# Side-chain swaps in a nanobody against a DUF192 protein

The target is a DUF192 domain-containing protein from unclassified Candidatus Hadarchaeia.

Target sequence: MRLVNLTTGKLLASEVELADTFWRRFRGLMLRGKFQQGKALLFKFPKPGRRSVHMWFVRFSIDLVYLDSSFRVVELRAQLKPWRFYRPRATVSYLIELPAGTISRVRVEVGHEISLEGKR

Starting nanobody, numbered sequentially along the chain: QVQLQESGGGLVQAGGSLRLSCTTSGLTKRPDIFSWFRQAPGEEREFVGAIDVRLGITDYADSVKGRFTISRDNAKNTFYLQMNSLKTEDTAVYYCAAIVLDIGDDDGFGAYWGQGTQVTVSS

All structures and outcomes here are computed, with effects judged from the modelled interface and none measured in the laboratory.

## Step 1: I to F at position 99

What happens when this CDR3 side chain becomes aromatic?

Result: A predicted loss. The binder's I99 packs against target H54 and W56, whereas with F99 the complex cannot be modelled confidently. The ring may be too bulky here. The starting design remains the parent sequence.

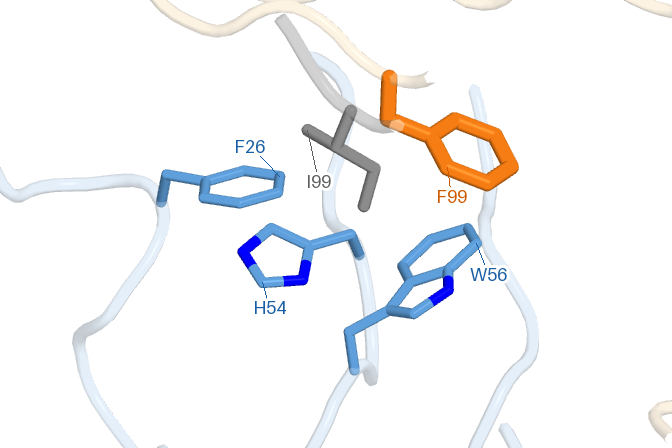
I to F at position 99 beside target F26, H54 and W56, with the old side chain gray, the new one orange and target residues blue. Dashes in these pictures mark polar contacts in a single prediction; the text goes by what most predictions agree on, which may be fewer bonds.

## Step 2: I to M at position 57

Does a longer, more flexible side chain in CDR2 matter?

Result: The rank hardly moves. Methionine keeps isoleucine's contact with target L31 and adds M30, but binder A50 loses target W83 and binder I99 loses H54. These changes may cancel, and the swap is not kept.

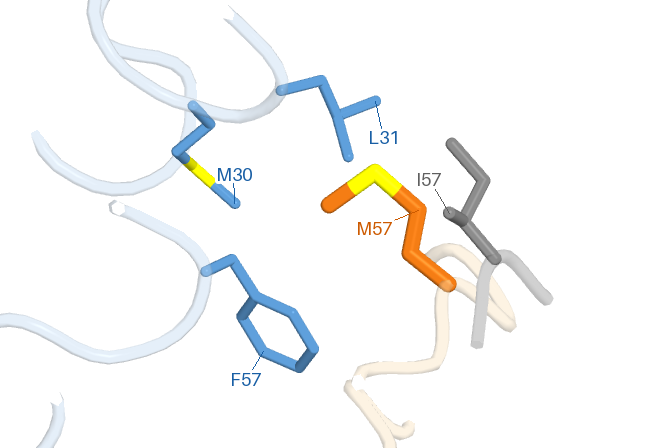
I to M at position 57, with target M30, L31 and F57.

## Step 3: I to N at position 99, D to Y at 102, D to M at 105

How do these CDR3 swaps fare together?

Result: They rank far lower, and no reliable pose emerges. Binder D102 only grazes target F22 and D105 has no steady partner, so suspicion falls on the polar asparagine replacing I99 against target H54 and W56, though it is not tested alone. The parent sequence stands.

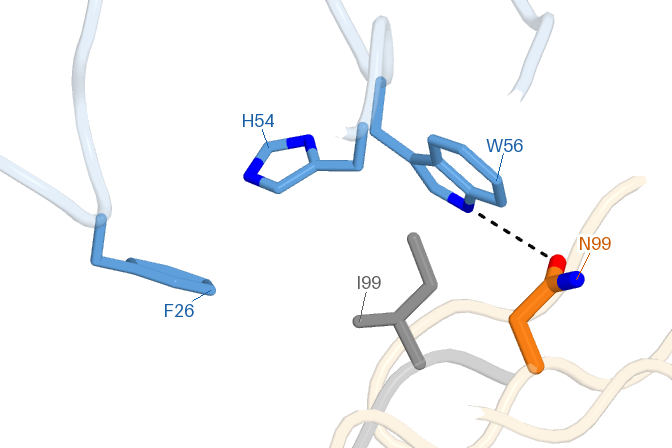
I to N at position 99, with target F26, H54 and W56.

## Step 4: A to L at position 111

What does a larger aliphatic side chain do late in CDR3?

Result: A large predicted gain. Alanine touches only target F85, while leucine reaches both F85 and W56. It probably fills space between these aromatic residues and buries more nonpolar surface. This design becomes the parent sequence.

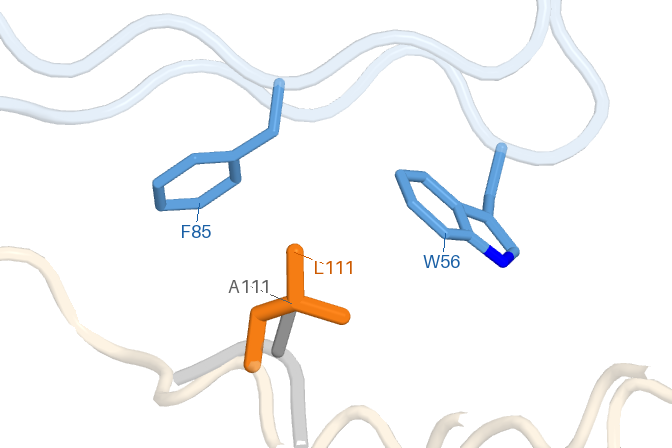
A to L at position 111, with target W56 and F85.

## Step 5: S to W at position 35, D to S at 52, G to F at 108

What follows from one swap in each CDR?

Result: The set is expected to hurt badly, leaving the binder's placement uncertain. In the parent sequence, S35 hydrogen-bonds to target W56, D52 lies against F57 and G108 brushes F22. Tryptophan could crowd out the serine's partner, but the blame cannot be assigned. All are discarded.

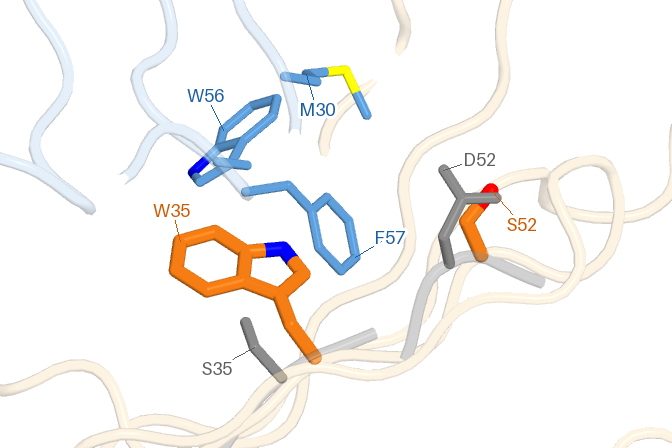
D to S at position 52 and S to W at 35, with target M30, W56 and F57.

## Step 6: S to V at position 35, I to T at 51, L to I at 55

What about these modest changes of size in CDR1 and CDR2?

Result: The design ranks far lower, with no dependable model of the complex. Binder I51 only skims target F57, and L55 skims R27 and L31. Valine is small but has no hydroxyl, so losing the hydrogen bond from binder S35 to target W56 may explain both this step and the previous one. The parent sequence is unchanged.

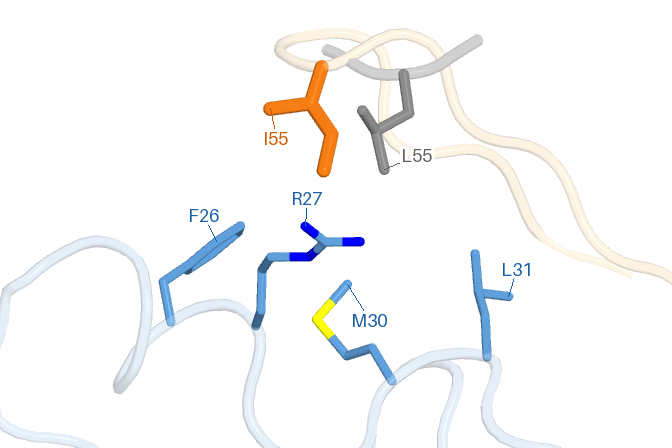
L to I at position 55, with target F26, R27, M30 and L31.

## Step 7: D to G at position 106

What is the effect of removing this CDR3 side chain?

Result: The swap is expected to hurt and is dropped. The backbone hydrogen bond to target R51 survives, yet binder I33 loses target F26 and binder R54 loses W23. Glycine may loosen the loop, although the local contacts do not explain the loss.

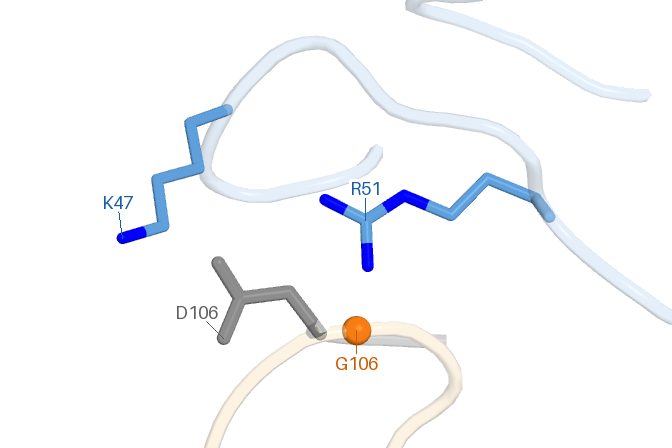
D to G at position 106, with target K47 and R51.

## Step 8: L to F at position 101

How does a ring compare with leucine at this CDR3 site?

Result: No real change is predicted. Both residues pack against target W23 and F26, and phenylalanine trades F22 for H54. Binder I33 and I99 meanwhile lose F26, so the packing seems merely redistributed. The parent sequence keeps leucine.

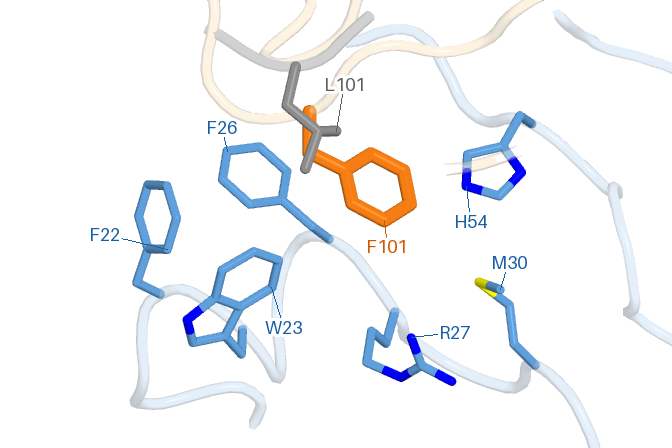
L to F at position 101, with target F22, W23, F26, R27, M30 and H54.

## Step 9: G to D at position 108, F to I at 109, G to Y at 110

What comes of rewriting this stretch of CDR3?

Result: It ranks higher and becomes the parent sequence. Where glycine brushed target F22, D108 hydrogen-bonds to the side chain and backbone of target S52 and forms a salt bridge with R87, both residues that binder D107 lets go. Like the old phenylalanine, I109 packs against target H54 and F85, but it adds F26 and exchanges packing on S52 for a backbone hydrogen bond. Y110 only grazes the target. The new polar anchoring plausibly helps, though the credit belongs to the set.

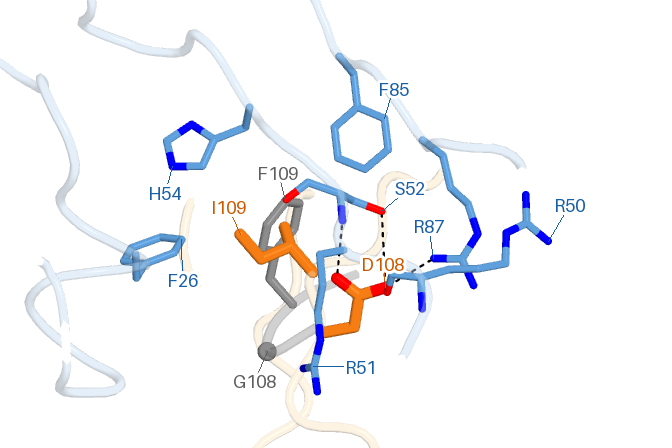
F to I at position 109 and G to D at 108, with target F26, R50, R51, S52, H54, F85 and R87.

## Step 10: I to V at position 103, D to Y at 105, D to N at 108

How does CDR3 respond to a shorter side chain and less negative charge?

Result: The design ranks about level and is not adopted. V103 keeps target F22 but loses W23, and Y105 preserves a backbone hydrogen bond to K47. N108 gives up the R87 salt bridge but hydrogen-bonds to the backbone of target R50 and S52, while binder E44 regains a salt bridge with target R84. Hydrogen bonding may matter more than charge at 108.

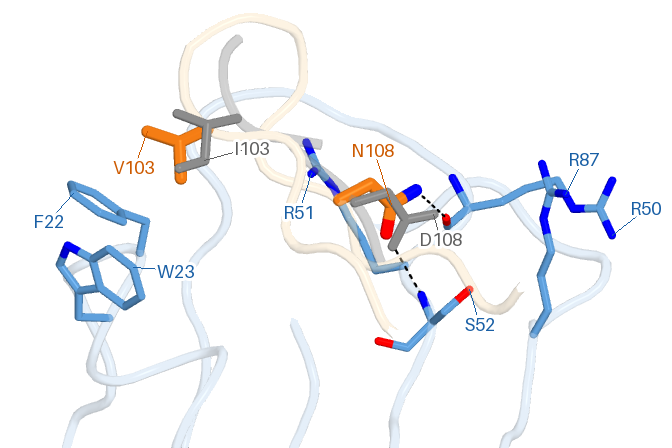
D to N at position 108 and I to V at 103, with target F22, W23, R50, R51, S52 and R87.

## Step 11: D to N at position 107, Y to H at 110, L to Q at 111

Where do these polar replacements leave CDR3?

Result: At a predicted loss. N107 keeps target F22 but lacks the aspartate's salt bridge to R25 and backbone hydrogen bond to R51. H110, like tyrosine, is peripheral. Q111 retains target F85 but loses W56, the contact leucine introduced, which may account for part of the drop. None is carried forward.

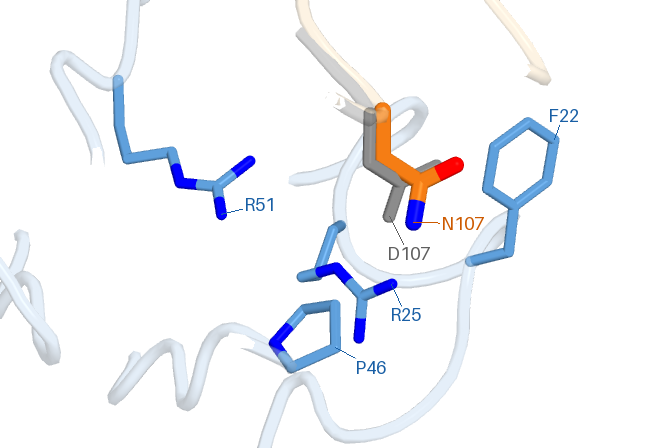
D to N at position 107, with target F22, R25, P46 and R51.

## Step 12: I to L at position 51, I to V at 109, L to Y at 111

What happens when these CDR2 and CDR3 side chains are reshaped?

Result: A large predicted loss, with no trustworthy pose. Binder I51 is marginal, but I109 packs against target F26, H54 and F85, and L111 against W56 and F85. Valine may underfill its site or tyrosine overfill its own. The parent sequence stays.

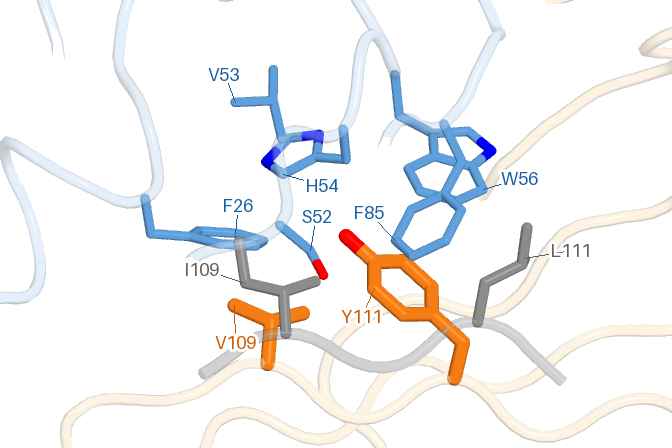
L to Y at position 111 and I to V at 109, with target F26, S52, V53, H54, W56 and F85.

## Step 13: I to F at position 33, L to F at 101, D to G at 107

What do rings in CDR1 and CDR3 do alongside a new glycine?

Result: Together they are expected to help, and they enter the parent sequence. F33 keeps target W56 and F57 and exchanges F26 for M30 and H54. F101 keeps F26 and trades F22 for H54. G107 loses F22 and the R25 salt bridge but holds its backbone bond to R51. Elsewhere, binder D52 gains a salt bridge to target R27, and binder I103 a backbone hydrogen bond to R25. Since F101 alone was neutral earlier, the benefit may come from F33, G107 or the combination.

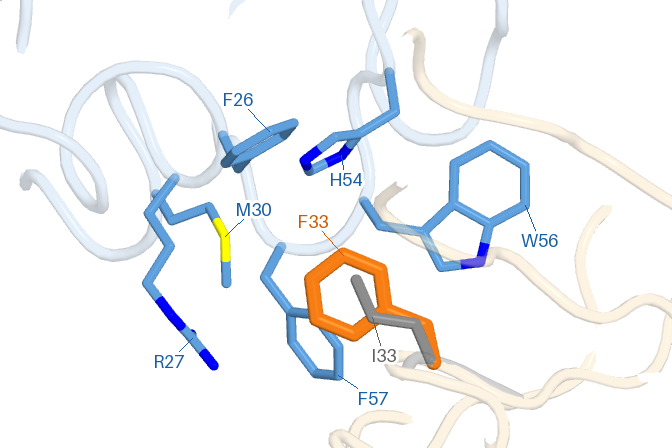
I to F at position 33, with target F26, R27, M30, H54, W56 and F57.

## Step 14: T to G at position 58, D to E at 102, I to R at 109

How does a CDR2 glycine fare with a longer acid and a new positive charge in CDR3?

Result: The design ranks far lower and is set aside. Position 58 still skims target F57, and E102 loses a faint touch on R25 and F26. R109 keeps target F85 and adds H54 and hydrogen bonds to R25 and S52, but loses F26. Binder D52 also loses its salt bridge with target R27. The new bonds may not repay placing a positive charge among aromatic residues near target arginines.

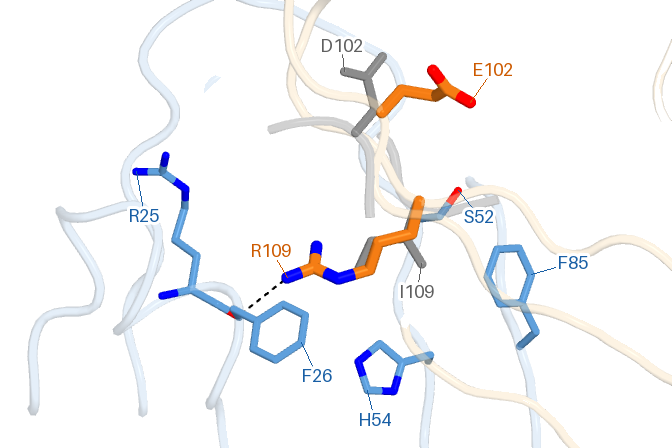
I to R at position 109 and D to E at 102, with target R25, F26, S52, H54 and F85.

## Step 15: I to M at position 51, D to V at 105, D to Q at 108

What if two CDR3 aspartates turn neutral alongside a CDR2 swap?

Result: This is expected to hurt, so the parent sequence holds. Position 51 remains marginal. V105 loses the aspartate's packing on target P46 and K47 and its backbone bond to R51, while Q108 loses the hydrogen bonds to S52. Asparagine was tolerated at 108, so glutamine's extra length may be the difficulty there.

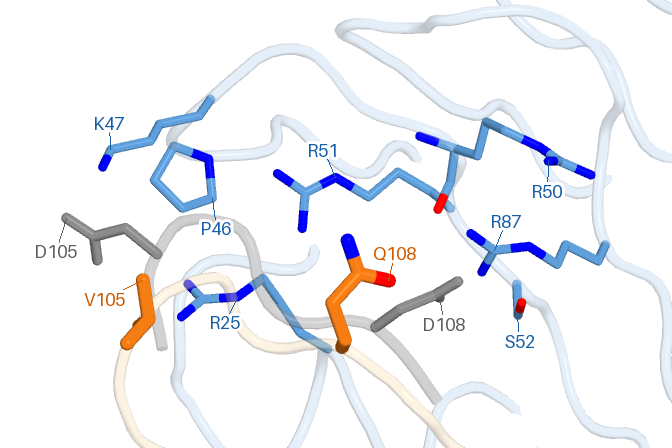
D to Q at position 108 and D to V at 105, with target R25, P46, K47, R50, R51, S52 and R87.

## Step 16: G to Y at position 104, D to P at 106, L to I at 111

What follows from restricting the CDR3 backbone and moving a side-chain branch?

Result: The set ranks lower and is not kept. I111 touches target W56 and F85 as leucine does, and P106 exchanges packing on K47 for a backbone bond to R51. Y104 loses glycine's backbone hydrogen bond to target R25, and binder I103 loses R25 and F26. The loop may need a shape that glycine adopts more easily.

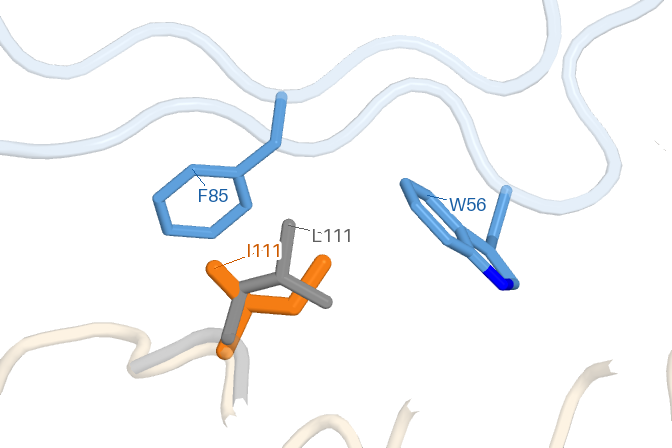
L to I at position 111, with target W56 and F85.

## What the predictions favor

The best design carries the swaps from steps 4, 9 and 13. It ranks far higher than the start, and its interface is modelled with confidence.

Final nanobody: QVQLQESGGGLVQAGGSLRLSCTTSGLTKRPDFFSWFRQAPGEEREFVGAIDVRLGITDYADSVKGRFTISRDNAKNTFYLQMNSLKTEDTAVYYCAAIVFDIGDDGDIYLYWGQGTQVTVSS

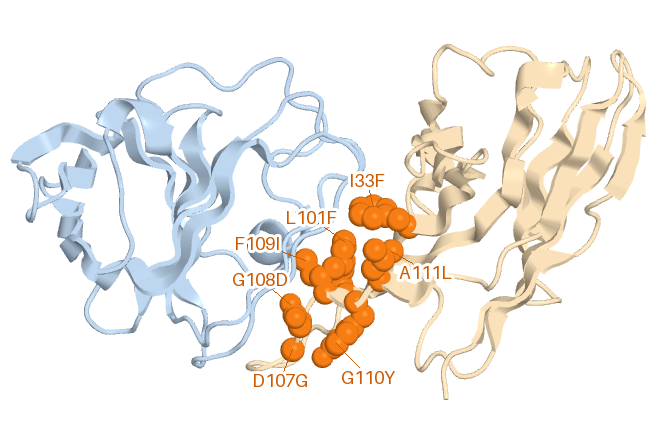
The whole final complex, with the target pale blue, the binder pale orange and side chains that differ from the start as orange spheres.

The predictions favor close nonpolar packing on target H54, W56, F57, W83 and F85 in the loops, and on F26 in a helix. Leucine at binder 111 is the clearest gain, and isoleucine suits 99. F33, F101 and I109 extend this packing, although they help only as members of sets, and framework F37 and F47 cover target W83.

Around this core, the models favor short polar side chains: binder S35 for target W56, D52 for R27, and aspartate or asparagine at 108 for S52. The CDR3 backbone also hydrogen-bonds to target R25 and R51, with glycines at binder 104 and 107.

The swaps to avoid on their own evidence are phenylalanine at binder 99 and glycine at 106. More tentatively, since they come in sets, the predictions discourage replacing S35 or G104, polar residues at 99 or 111, tyrosine at 111, glutamine at 108 and arginine at 109.